User: How can a small protein grip a surface that combines an exposed strand edge, a hydrophobic patch and a helix bearing charged side chains? The target is a guanylate cyclase domain-containing protein from Alphaproteobacteria, possibly just one domain of it, and the binder is a 74-residue minibinder.

Target: MSPNEIDRKIAVIFVADVVGYSKHMEKDENATFKAYGECETILNKLLKKYKGSIFNTAGDSVLAEFPSAVNAVECAVDFQHDLKKRNDDQKIKVKLEFRIGINMGDVVMKDGNLLG

Starting binder: QLTFDLPWVSIIVQDPDGNTITLFIGWTDDGKLRAVMYDPNTGTITDAEFPYDDSPKLREFLAEADEFFRRFLQ

The predicted pose of the binder on its target:
């Protein structure tokens, strides 16, 4: 790779966050925090299964990078499926829903940081 | 006419010039997965359904889409 080539790669960025998280927290902060932890446990298992690597978490958001769109989409689909199963259980009080977006494109790597 | 029930997944593939391909995956009412992809360069729309529990078919579709996305980004 020549020194004049920018270090470019195709990145697959997975972003998951909770629909209406603040409203859930206002209603019952402790129950919401517990529910989020349960959902995060589900997501972490799926991230490991599909080789996703978390690079940032902020509030209710989880950001991960995947080696391919295949892995990212399969992870997202399984996560949404497992969440639906959780939320259909009558014992579950706080029913969190997630939005998942996946962005794929060229990125520029500088000093180990991802530049969009 | 792109309508999906929640939950859904969106995939956006963007080249350096800002051209995009968008793929949406969501559930149908009968519990299947529906994938809709729009390619503005050709004007084509791909619309396919898969059983959730038949992951080889979904994986095959995604593998072909991933190859297409990578060529789009070249």
């Amino acid at each position: 790779m020549s020194p004049n080539e920018i270090d470019r790669k195709i990145a697959v960025i997975f972003v998951a966050d909770v629909v209406g998280y603040s409203k859930h927290m206002e209603k019952d902060e402790n129950a919401t925090f517990k529910a989020y932890g349960e959902c995060e446990t589900i997501l972490n298992k799926l991230l490991k299964k599909y080789k996703g690597s978390i690079f940032n978490t902020a509030g209710d958001s989880v950001l991960a990078e995947f080696p391919s769109a295949v892995n990212a989409v399969e992870c997202a689909v399984d996560f949404q499926h497992d969440l639906k199963k959780r939320n259909d259980d009558q014992k579950i009080k706080v029913k969190l829903e997630f939005r998942i977006g996946i962005n794929m494109g060229d990125v520029v790597m500088k000093d180990g940081n991802l530049l969009g | 006419q792109l309508t999906f029930d929640l939950p859904w997944v969106s995939i956006i593939v963007q080249d350096p010039d800002g051209n995009t391909i968008t793929l949406f995956i969501g559930w149908t009412d009968d519990g299947k997965l529906r994938a809709v992809m729009y390619d503005p360069n050709t004007g084509t729309i791909t619309d396919a359904e898969f059983p959730y529990d038949d992951s080889p078919k979904l994986r095959e579709f995604l593998a072909e889409a991933d190859e297409f996305f990578r060529r789009f980004l070249q």

Advisor: It has to pair backbone groups, bury nonpolar surface and accommodate the charges all at once. In the starting model, the binder's first strand hydrogen-bonds to the backbone of target I102 and M104, while its sheet and helix cover target V70, V73, V77 and M104. All structures and outcomes here come from computation, not from measurements of binding. Each design is compared with the template, the best sequence so far.

User: What does F69->M in the binder's helix do?

Advisor: Predicted binding is reduced. F69 rests against target M104, and methionine keeps that contact. The contacts alone don't explain the loss, though a rigid ring may cover this spot better than a flexible chain.

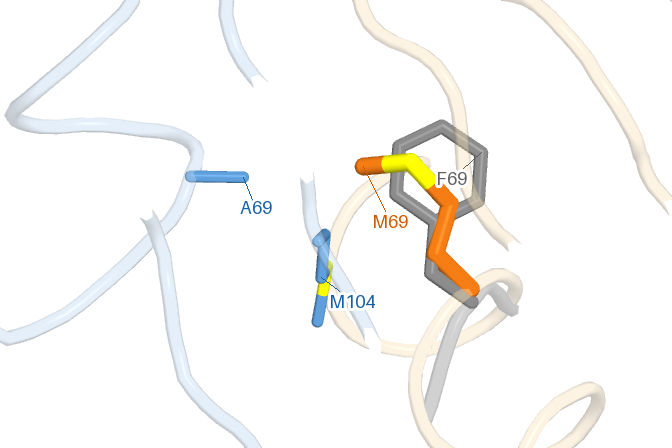
F69->M near target A69 and M104, with the old side chain gray, the new one orange and target residues blue. These views use one predicted model apiece and draw its polar contacts as dashes; only those that persist from model to model count as bonds in the text.

User: And R59->K, in the same helix?

Advisor: Predicted binding is essentially unchanged. Lysine forms a salt bridge with target E74, as arginine does, so either positive group seems to serve. Binder W8 also gains a backbone hydrogen bond to target Q80. The template keeps R59.

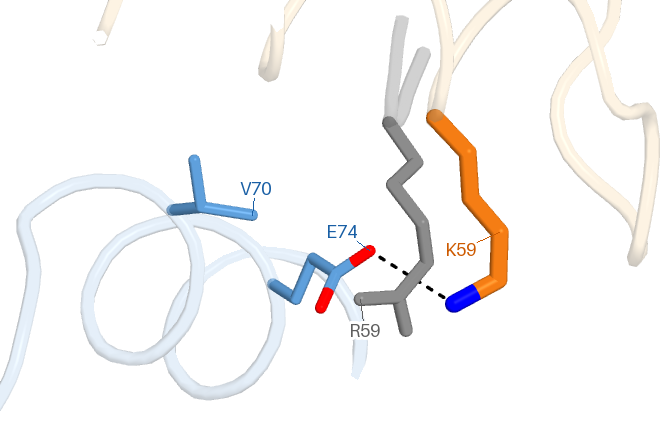
R59->K with target V70 and E74.

User: What about I11->F, on the first strand?

Advisor: This design is expected to be a weaker binder. I11 sits against target V73 and I102. Phenylalanine keeps I102 but trades V73 for target A69 and M104. Elsewhere, binder V9 reaches target I100 and the W8 backbone bonds to Q80, yet the ring probably fits between the target's helix and strand less well than isoleucine.

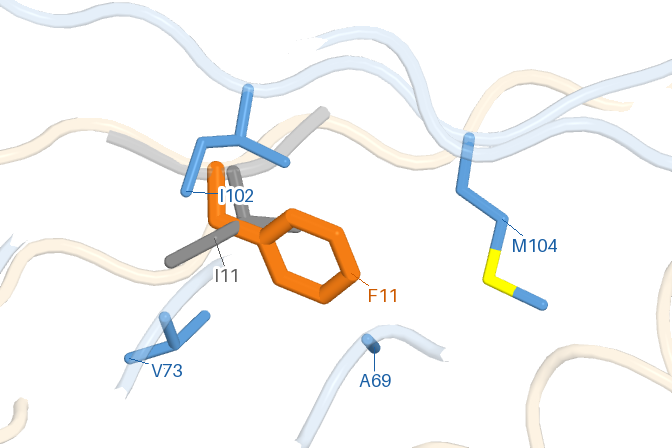
I11->F with target A69, V73, I102 and M104.

User: How does L73->Q in the binder's helix fare?

Advisor: It comes out far behind in the prediction. L73 lies against target I10, M104 and G105, and with glutamine the complex has no reliable modelled arrangement. A polar amide is probably a poor cover for this nonpolar surface.

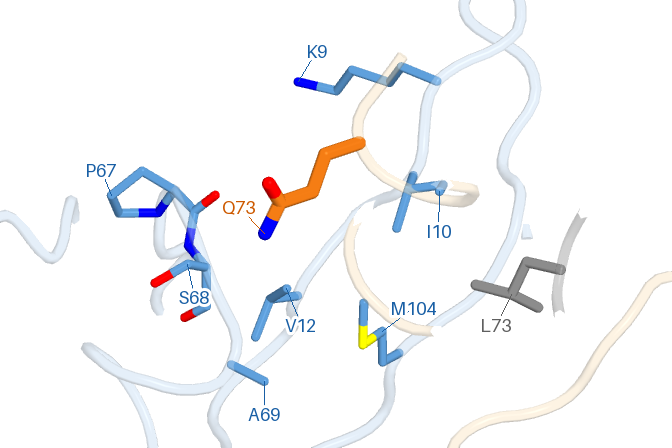
L73->Q laid onto the template's pose, near target I10, P67, S68, A69 and M104.

User: What happens with L62->F, also in the helix?

Advisor: Predicted binding stays about level. Leucine touches target V70, V73 and E74, whereas phenylalanine shifts to V73, E74 and V77, and binder R70 loses touch with target M104. The ring appears to exchange one hydrophobic contact for another, and L62 stays.

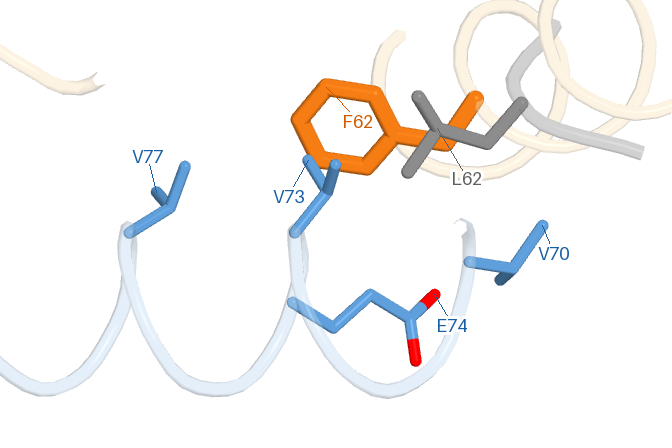
L62->F with target V70, V73, E74 and V77.

User: And N41->K, in a binder loop?

Advisor: The prediction shows no real change in binding. Neither side chain makes lasting contact with the target, so the added charge has no evident partner. The W8 backbone bond to target Q80 appears again, but the substitution is not kept.

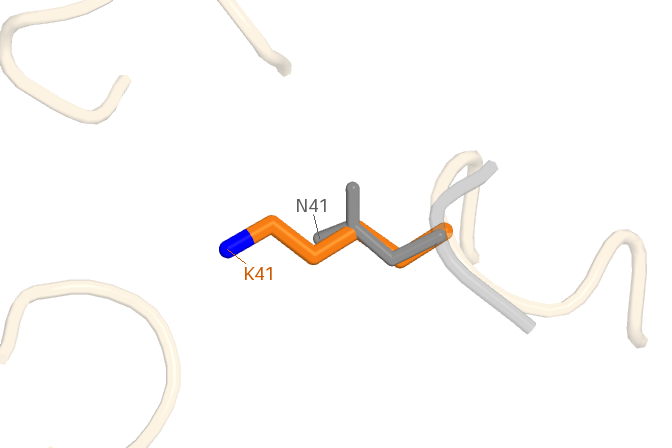
N41->K, with no target residue close enough to be drawn.

User: What does W8->D on the first strand do?

Advisor: Predicted binding is improved. Tryptophan only grazes target Q80 and I100. Aspartate nestles against Q80, hydrogen-bonds to it through the backbone and forms a salt bridge with target K84, which binder W27 now touches too. The backbone bond also appears in designs that gain nothing, so the charge pairing or the removal of a poorly used ring is the likelier cause. D8 enters the template.

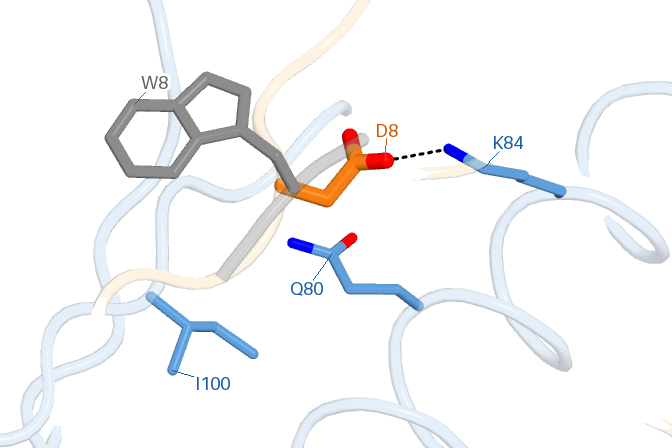
W8->D with target Q80, K84 and I100.

User: How about V13->A, further along that strand?

Advisor: It falls behind the template in the prediction. Valine presses against target M104, which alanine hardly reaches. The binder's helix adjusts: D66 leaves target V70 for A69, and R70 bonds to the backbone of target P67. Binder Y52 also stops leaning on target D78. The missing methyl groups probably leave a gap that the new contacts cannot offset.

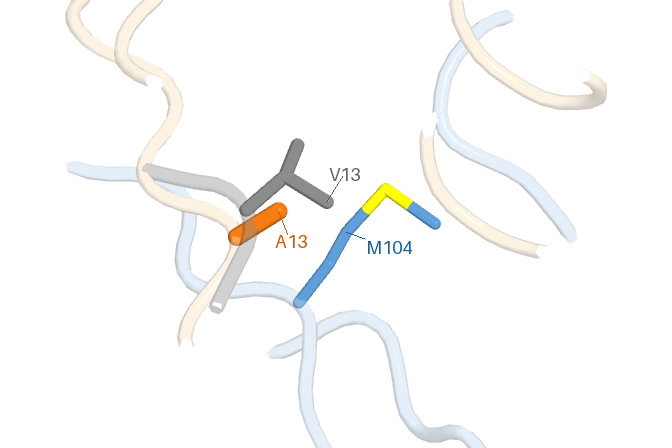
V13->A beside target M104.

User: And L33->W, on the binder's third strand?

Advisor: A weaker binder is expected. Both side chains touch target V77, but with tryptophan, binder Y52 loses its contacts with V77 and D78, including the hydrogen bond to D78, and bonds to target H81 instead. The bulky ring seems to push its neighbor out of place.

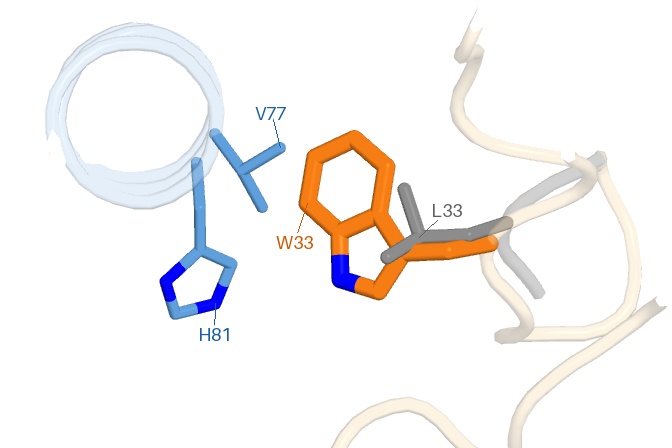
L33->W with target V77 and H81.

User: What does V13->I give?

Advisor: Predicted binding is sharply reduced. Where valine meets target M104, isoleucine leaves no dependable docked structure. It adds just one carbon, which suggests very little spare room beside the paired strands.

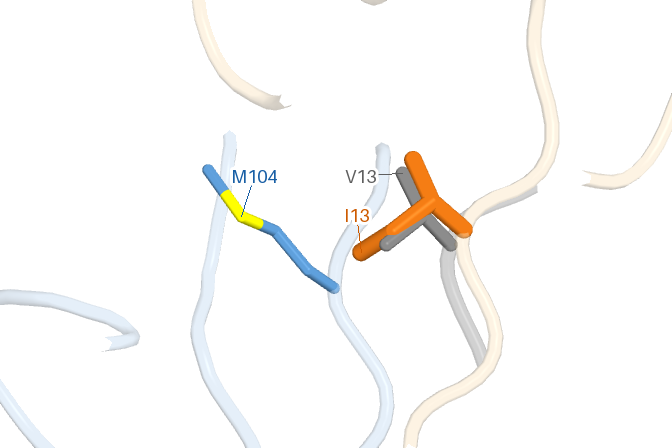
V13->I beside target M104.

User: What about L62->R?

Advisor: This design is expected to be a much weaker binder, and its placement on the target is uncertain. Target E74 is nearby, but leucine also covers V70 and V73. Since phenylalanine is tolerated, the likely problem is burying a charge against those valines, more than size.

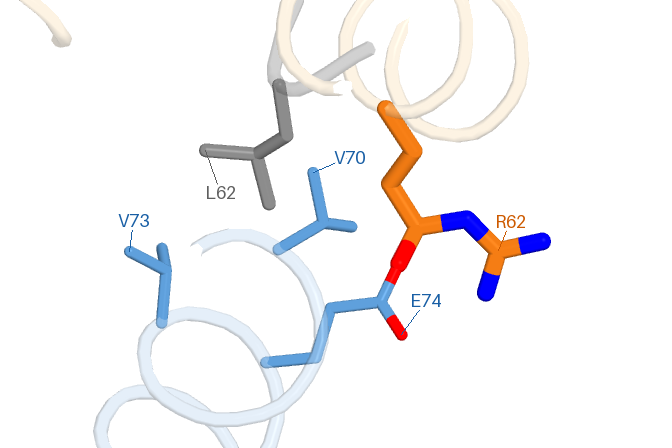
L62->R with target V70, V73 and E74.

User: And L73->K?

Advisor: The prediction puts it far behind. No trustworthy binding mode replaces the one in which leucine covers target I10, M104 and G105. Neutral glutamine and charged lysine fare alike, pointing to a need for a nonpolar side chain here.

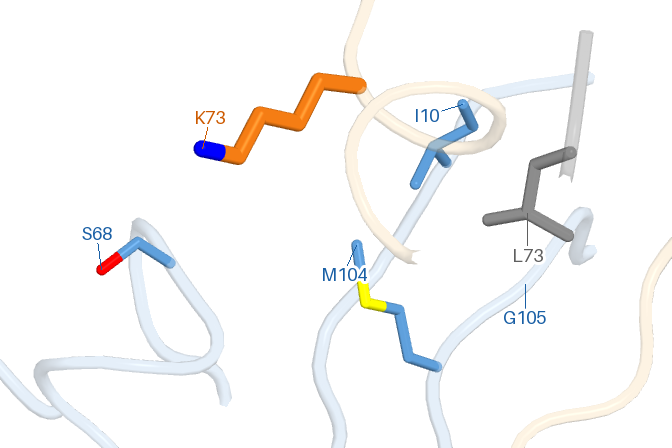
L73->K laid onto the template's pose, with target I10, S68, M104 and G105.

User: How does V13->M do?

Advisor: Predicted binding is greatly reduced, and the model cannot settle the binder on the target. Even a flexible hydrophobic chain apparently cannot replace valine against target M104. With alanine behind and both larger residues far behind, the position seems to select for size.

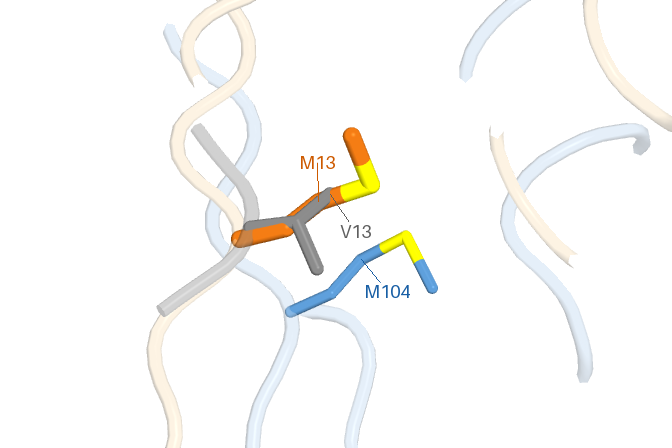
V13->M beside target M104.

User: What happens with Y52->T, in the loop before the helix?

Advisor: It comes out behind in the prediction. Tyrosine lies across target V77, D78 and H81 and hydrogen-bonds to D78, while threonine has no persistent target contact. Binder D53 picks up H81, but L33 loses V77. Threonine has a hydroxyl too, yet presumably lacks the reach and broad face of the ring.

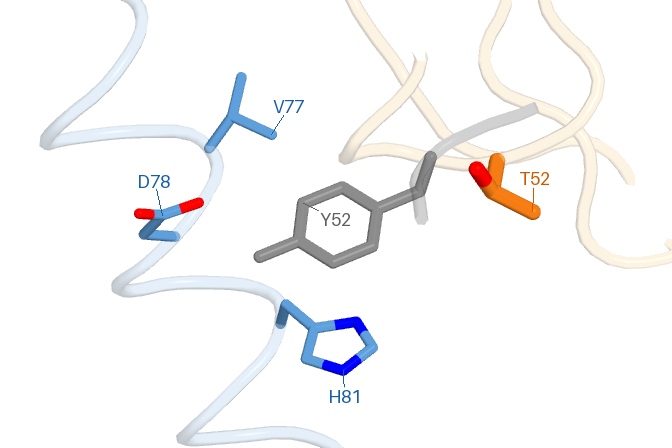
Y52->T with target V77, D78 and H81.

User: And S55->R, near the start of the helix?

Advisor: This design is expected to be a stronger binder. Serine makes no regular contact with the target, whereas arginine forms salt bridges with target E74 and D78. These acids sit one helical turn apart, a good spacing for a long, positive side chain. That pairing seems to outweigh the losses: binder D8 and W27 both let go of target K84, and Y52 lies less closely against D78. R55 joins D8 in the template.

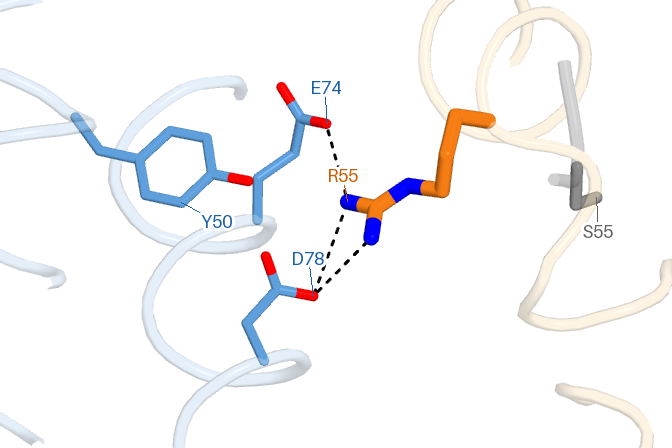
S55->R with target Y50, E74 and D78.

User: What does W27->F on the second strand do?

Advisor: Predicted binding is improved. In the template, tryptophan touches only target H81. Phenylalanine contacts V77, Q80, H81 and K84, and binder D8 regains its salt bridge with K84. The smaller ring probably settles more closely against the target's helix. F27 is carried forward.

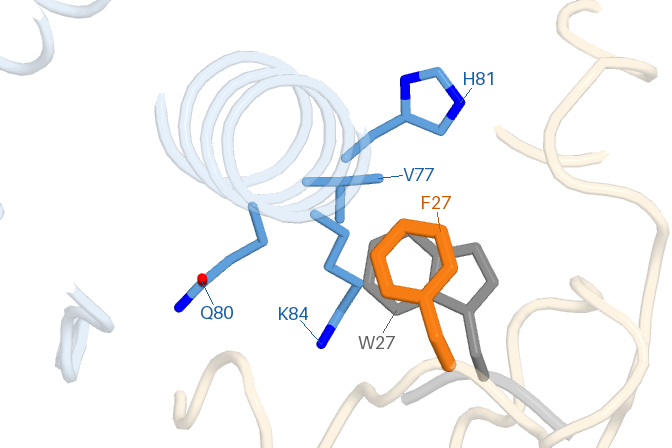
W27->F with target V77, Q80, H81 and K84.

User: Which design is best overall?

Advisor: The one carrying W8->D/W27->F/S55->R. It comes out far ahead of the starting binder in the prediction, with a confidently modelled interface.

Final binder: QLTFDLPDVSIIVQDPDGNTITLFIGFTDDGKLRAVMYDPNTGTITDAEFPYDDRPKLREFLAEADEFFRRFLQ

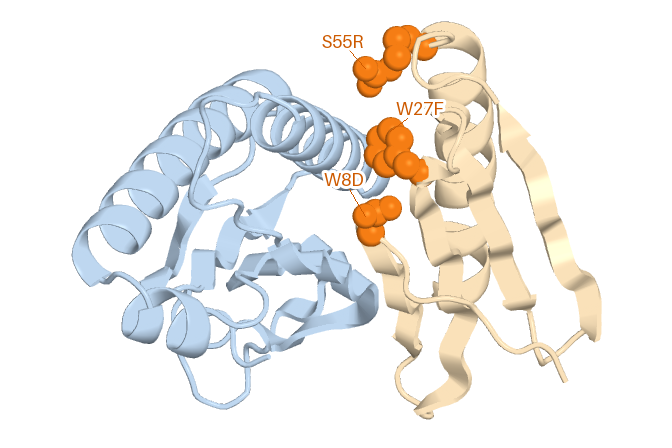
The final complex, with the target pale blue, the binder pale orange and the side chains that differ from the start as orange spheres.

User: So what does this target want from a binder?

Advisor: The predictions favor a paired strand and a closely fitted hydrophobic center, with complementary charges at the rim. Binder S10, I12 and Q14 supply backbone hydrogen bonds along target I100, I102 and M104. Beside them, the preferred side chains are isoleucine at binder position 11, against target V73 and I102, and valine at 13, against M104. Binder F69 and L73 add to the cover over M104, and position 62 takes leucine or phenylalanine over V73.

Along the target's helix, the models favor binder L33 on V77, Y52 reaching V77, D78 and H81, and F27 spanning V77 to K84. Target E74 and D78 suit arginine at binder position 55, E74 accepts arginine or lysine at 59, and K84 suits aspartate at 8.

The predictions argue against polar or charged side chains at binder positions 62 and 73, a size change at 13, extra bulk at 11 or 33, and giving up the rings at 52 and 69. Added charge is predicted to help where it meets an opposite charge at the rim, and to do little at position 41, away from the target.